The starting design is a 68-residue minibinder with three helices and an N-terminal loop, and it lays that loop across an aromatic pocket of its target, a eukaryotic peptidylprolyl isomerase. All the structures and outcomes here come from computation, with no experimental measurement behind them.

Target sequence: MSAFVPVPGCATRFRVLNQAPPSAPVVERGDVVVVHAKGVVKETQKTFWSTKDPGQKPFEYTAGVGGVITGWDRGCLGARVGETRELDIPASEGYGAGGFPAWGIPPNGALVFEIEVLSVRGK

Starting binder: QGGFPMLNADIFHRYYRKLKEYVKKGLKIEKLRKEMYKDLFENVKDKKVAERIVDEFIKNMLKVIKKQ

Co-folded model of the target and the binder:
């Protein structure tokens, strides 16, 4: 069920909002992953980014190599294609003490991400 | 309007501050590119992936800086 569990080695926690088929490909370090994502500042509940907004498109990244914030990068390892995860990311694994005010992320701002895994390239 | 959540906090803020300084002073970005690539390669271990991350970071943060 949808209880929050820790991401291994992280303060970030996740829960599965929609399960994928057990035969679906798994996100591993080095994979090129395509997702839909929505990022929300936890304190304010304001969305700062969504791939589903008009004019946006699915987001592509290389998993497990530090190309995205730590909570997301580690939190999506092990997800299967078709899975949707909710990540509860403390500031230390997001944008830290500085936040990023240009995007409305306050100092020490915790983030909630909803990430739907659409595909893993070559899998 | 925000953007996708790049890099860990330490690397993000270090290079965002440096990029702002380079833009303000009219310095050539290439030296910053090389420095950032060197930092990232230690963990990424893939030349093309590290270069892509650096290129995307610079491109997206220049857009943010231009709006300020």
């Amino acid at each position: 069920m949808s209880a929050f569990v820790p991401v291994p080695g992280c303060a970030t926690r996740f829960r599965v909002l929609n399960q994928a088929p057990p035969s679906a490909p798994v996100v591993e370090r080095g994979d090129v992953v395509v997702v839909h994502a929505k990022g929300v500042v936890k304190e304010t509940q304001k969305t700062f980014w969504s791939t589903k907004d008009p004019g946006q498109k699915p987001f592509e990244y290389t998993a497990g190599v530090g190309g995205v914030i730590t909570g997301w990068d580690r939190g999506c390892l092990g997800a299967r294609v078709g899975e949707t995860r909710e990540l509860d990311i403390p500031a230390s694994e997001g944008y830290g003490a500085g936040g990023f005010p240009a995007w409305g992320i306050p100092p020490n701002g915790a983030l909630v991400f909803e990430i739907e895994v659409l595909s893993v390239r070559g899998k | 309007q925000g953007g996708f959540p790049m890099l860990n906090a330490d690397i993000f803020h270090r290079y965002y501050r440096k990029l702002k300084e380079y833009v303000k002073k009219g310095l050539k970005i290439e030296k910053l590119r090389k420095e950032m690539y060197k930092d990232l390669f230690e963990n990424v271990k893939d030349k093309k992936v590290a270069e892509r991350i650096v290129d995307e970071f610079i491109k997206n943060m220049l857009k943010v800086i231009k709006k300020q």

Binder P5 fills the pocket, which is lined by target W49, I69, W72, Y95 and F113, while the loop backbone hydrogen-bonds to target F48, G67, I69 and Y95. Helix 1 rests against target Y95 and F100, and helix 3 stretches from target E60 to W103.

Step 1 is M6P, in the loop, where the methionine's backbone hydrogen-bonds to target Y95. The variant ranks worse, and the starting design remains the current lead. No reliable placement emerges for the variant, so there are no contacts to explain why.

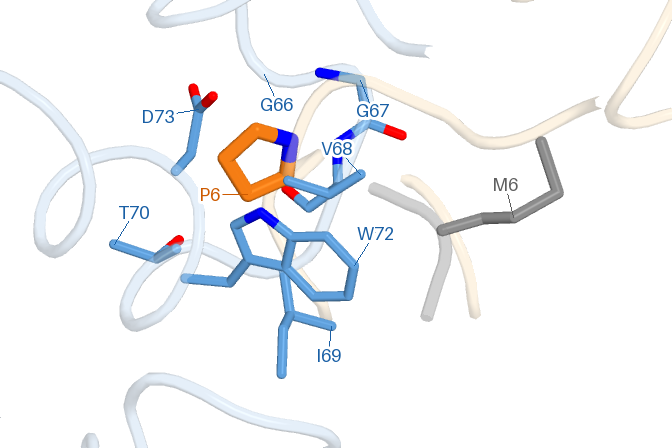
M6P laid onto the starting pose near target V68, I69 and W72, with the old side chain gray, the new one orange and target residues blue. Dashes in these pictures mark polar contacts in a single prediction; the text follows the consensus of the predictions, so the two can differ.

Step 2 is M6P/N43K, pairing the same mutation with one in helix 2, where the N43 backbone bonds to target R29. The modelled interface improves, and this becomes the current lead. The binder shifts: P6 takes over the pocket against target W49, I69, W72 and F113, P5 moves to target F59, and L7 supplies the backbone bond to target Y95. K43 only grazes target V65 and G66, so although it makes the difference from step 1, its contacts do not show how.

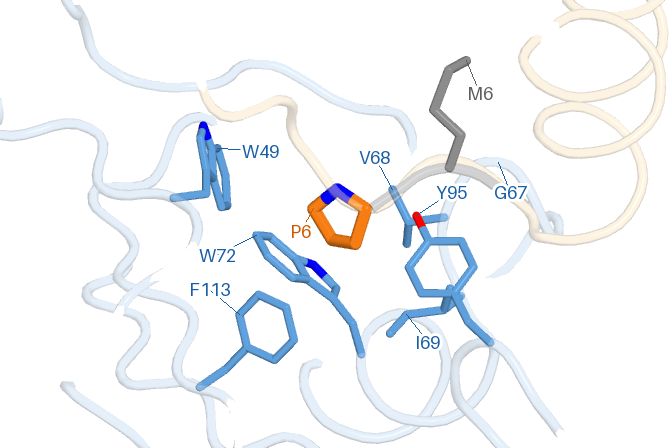
M6P among target W49, I69, W72, Y95 and F113.

Step 3 is Q1T/I53L. Binder Q1 brushes target W49 and D53, and I53 in helix 3 leans on target F59. The pair ranks better and is carried forward. T1 nestles against target T47 and F48 and hydrogen-bonds to target S50 and D53, while L53 keeps the isoleucine's partner. Threonine's short, hydroxyl-bearing side chain may pin down the chain end, but leucine could also contribute.

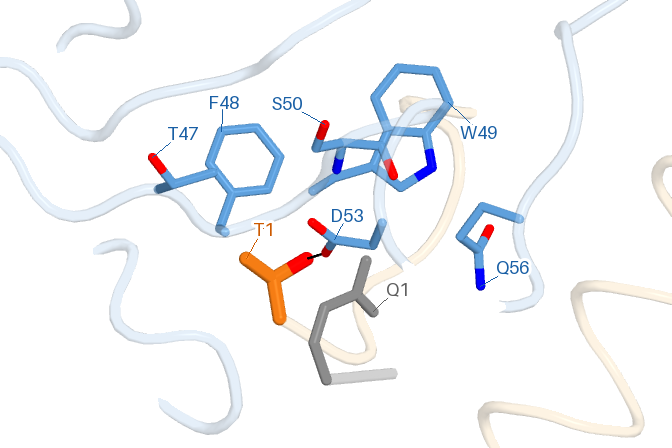
Q1T beside target T47, F48, S50 and D53.

Step 4 is N8D/K43E. Loop residue N8 bonds to the backbone of target G66 and G67, and K43 skims the same stretch. The modelled interface deteriorates sharply. D8 keeps the bond to target G67 but loses the one to G66, plausibly because aspartate lacks asparagine's hydrogen-bond donor. The nearby charge reversal at binder position 43 may share the blame.

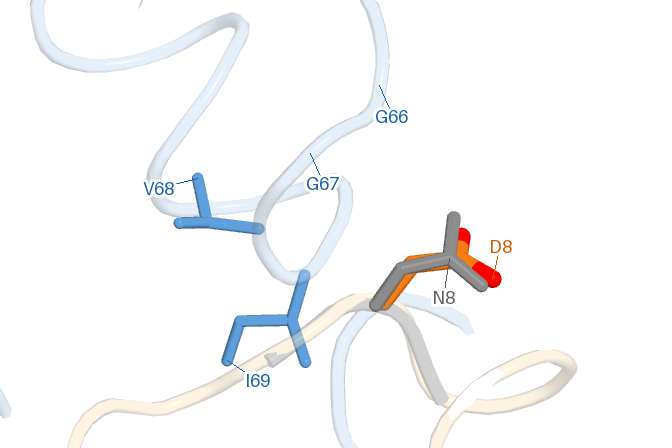
N8D next to target G66 and G67.

Step 5 is F12A, in helix 1, where the phenylalanine lies against target Y95 and F100. This mutation is expected to help greatly, and it joins the current lead. A12 touches target F100 and W103, and binder H13 gains a bond to the target G99 backbone along with contact to F100. Removing the bulky ring probably lets the helix settle against a surface already crowded with aromatics.

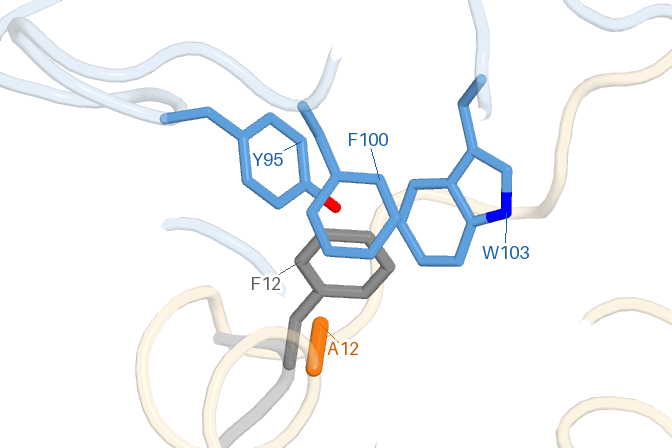
F12A facing target Y95, F100 and W103.

Step 6, P6L, replaces the proline seated among target W49, I69, W72 and F113. It ranks far worse. Leucine keeps those partners and adds target F59 and V68, but the loop rearranges, and binder G3 loses its backbone bond to target F48. Proline's compact, rigid ring likely holds a loop shape that matters more than extra contact.

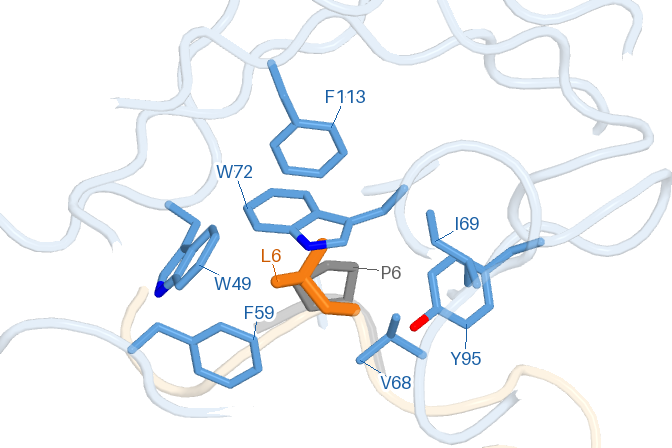
P6L surrounded by target W49, F59, V68, W72 and F113.

In step 7, H13V/V64L, the histidine is the one engaging target G99 and F100, while V64 in helix 3 just reaches target A102. The modelled interface deteriorates. Both new side chains make only glancing contact, and valine cannot replace the histidine's hydrogen bond. That loss is a likely cause, though the two mutations are not separated.

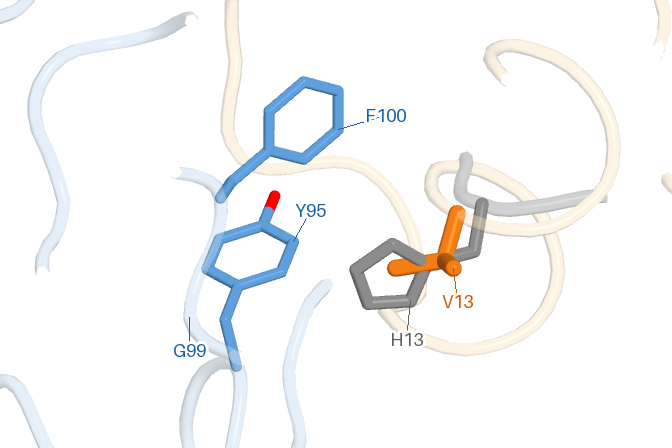
H13V near target Y95, G99 and F100.

Step 8 is A9M, at a helix 1 alanine that sits on target Y95. The change is expected to hurt. Methionine finds no additional partner, and farther away binder R52 loses its salt bridge to target E60. The longer side chain may nudge the whole binder out of position.

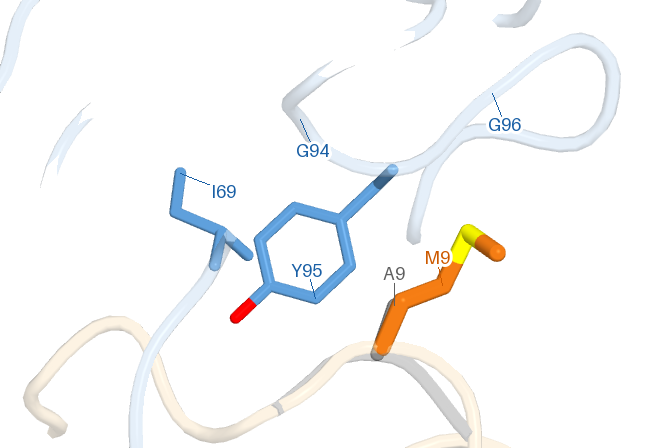
A9M beside target I69, G94 and Y95.

Step 9, F4D/Y16R, changes two aromatics: loop residue F4 contacts target W103, and Y16 in helix 1 contacts target F100 and A102. The result ranks far below the current lead. D4 still meets target W103 and R16 still meets F100, but the A102 contact goes, as do salt bridges from binder R52 and E56. Charged groups probably suit this nonpolar patch less well than rings do, though either mutation could dominate.

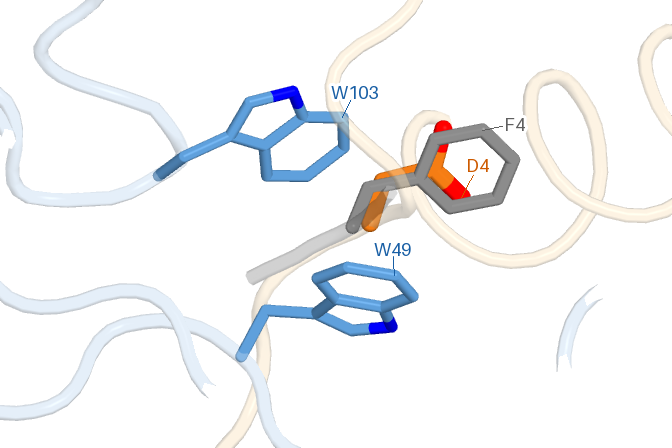
F4D with target W49 and W103.

Step 10 is D46E, in the loop before helix 3, where the aspartate touches target V32 and forms a salt bridge with target R121. The ranking is essentially unchanged, so D46 stays. Glutamate preserves both interactions, suggesting that either acid can reach.

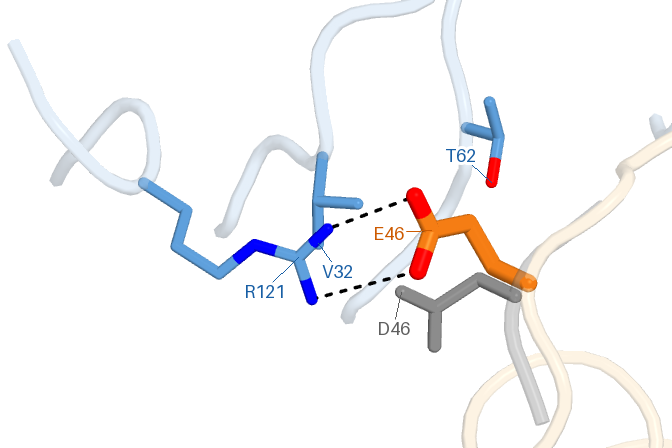
D46E near target V32, T62 and R121.

Step 11 is P5W/P6Y. Binder P5 rests on target W49 and F59, with P6 in the pocket next door. The modelled interface deteriorates badly. The large rings reach many of the target's aromatics, but binder T1 lets go of target T47, F48 and D53. As with P6L, added bulk and lost rigidity seem to disturb the rest of the loop.

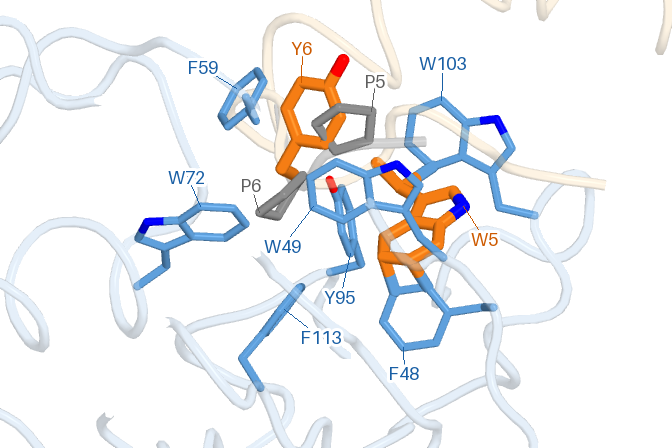
P5W/P6Y among target F48, W49, F59, W72, Y95 and W103.

Step 12, H13D/K43E, alters the histidine bonded to target G99 and the lysine at the edge of target V65 and G66. Together they are expected to hurt a great deal. D13 loses the bond and scarcely reaches target F100, while E43 remains peripheral. This fits a need for histidine at position 13, but K43E also features in the large drop at step 4 and remains a suspect.

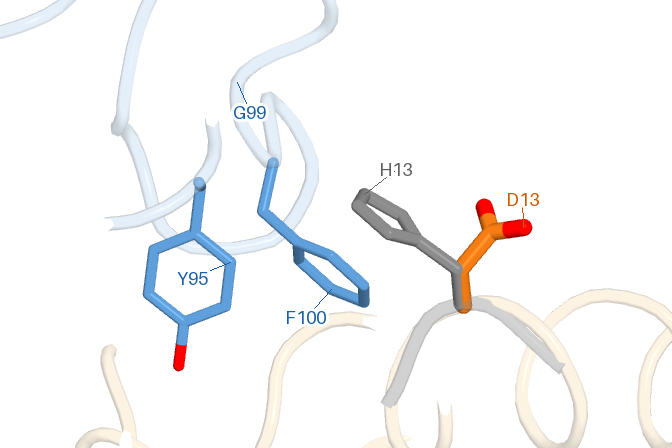
H13D alongside target Y95, G99 and F100.

Step 13 is T1N, at the threonine touching target T47, F48 and D53. It ranks about the same, and T1 is retained. Asparagine keeps only a faint contact with target D53, so the threonine's interactions appear dispensable in this design. That hints that I53L mattered in step 3, without establishing it.

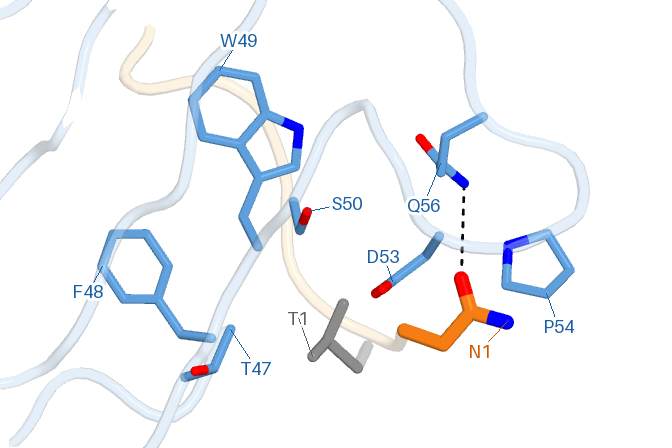
T1N near target T47, F48 and D53.

Step 14 is A12F/K43M. The alanine fits against target F100 and W103, and the lysine lightly touches target V65 and G66. This variant ranks far worse. M43 settles on target G66 and G67, while F12 returns to target Y95 and F100, and binder H13 loses its hold on target G99 and F100. The reversal mirrors step 5, pointing to bulk at position 12 as the likely problem.

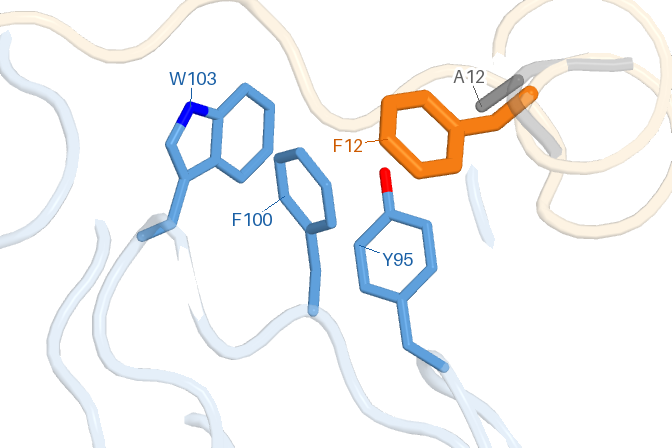
A12F against target Y95, F100 and W103.

Step 15 is V44G, in helix 2, where the valine's backbone bonds to target T62. The modelled interface holds about level, and the current lead keeps its valine. The bond disappears, as does the salt bridge from binder K48 to target E60, while K43 gains contact with target G66. This edge of the interface appears forgiving.

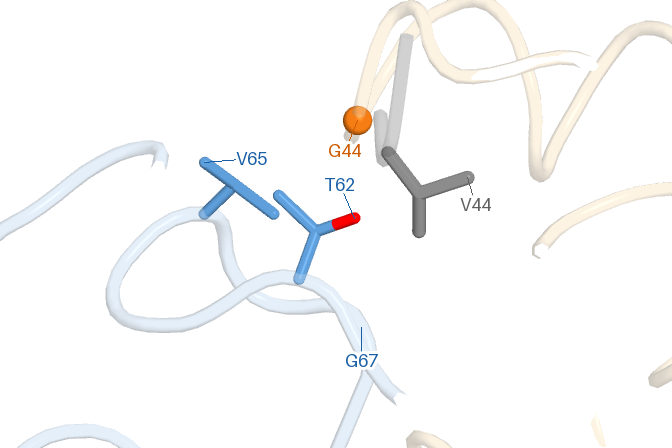
V44G beside target T62, V65 and G67.

Step 16 is L7A, at the loop residue whose backbone bonds to target Y95. It is expected to hurt substantially. That bond survives, but binder T1 and G3 both lose contact with target F48. The leucine side chain may therefore support the loop's position, a role its direct contacts do not reveal.

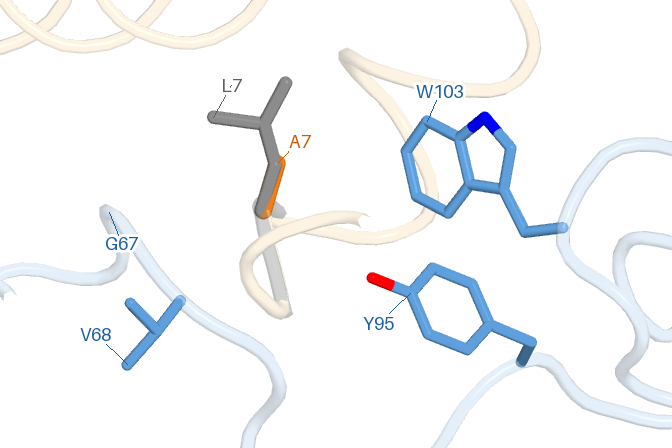
L7A near target G67, V68, Y95 and W103.

Step 17, T1Q/P6L, changes both the threonine against target T47, F48 and D53 and the proline in the pocket. The modelled interface deteriorates steeply. Q1 finds no stable partner, and with L6 in the pocket, binder G3 again loses its bond to target F48. P6L alone causes a large drop, so it is probably enough to explain this one.

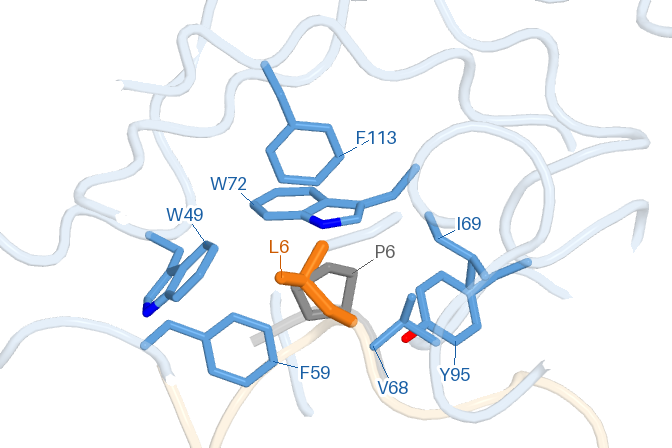
P6L among target W49, F59, V68, W72 and F113.

The best design overall is the one from step 5. It carries Q1T/M6P/F12A/N43K/I53L, ranks far better than the start and has a confidently predicted interface.

Its sequence: TGGFPPLNADIAHRYYRKLKEYVKKGLKIEKLRKEMYKDLFEKVKDKKVAERLVDEFIKNMLKVIKKQ

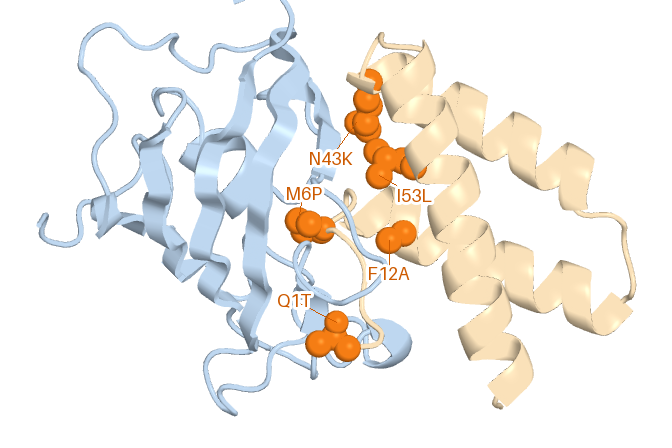
The whole final complex, with the target pale blue, the binder pale orange and side chains that differ from the start shown as orange spheres.

For this target, the predictions favor a well-shaped loop that seats binder P6 among target W49, I69, W72 and F113, with P5 and L7 on either side and backbone bonds to target F48, G67, I69 and Y95. On helix 1 they favor small side chains, alanine at both 9 and 12, against target Y95, F100 and W103. Paired mutations suggest, less firmly, keeping aromatics at binder positions 4 and 16, hydrogen-bond donors at 8 and 13, lysine at 43 and leucine at 53. Binder positions 1, 44 and 46 tolerate the single mutations tried there.

The predictions disfavor replacing the pocket proline with something larger, adding bulk at 9 or 12, or trimming L7. Acids at binder positions 4, 8, 13 and 43 also look risky, though each appears only alongside another mutation.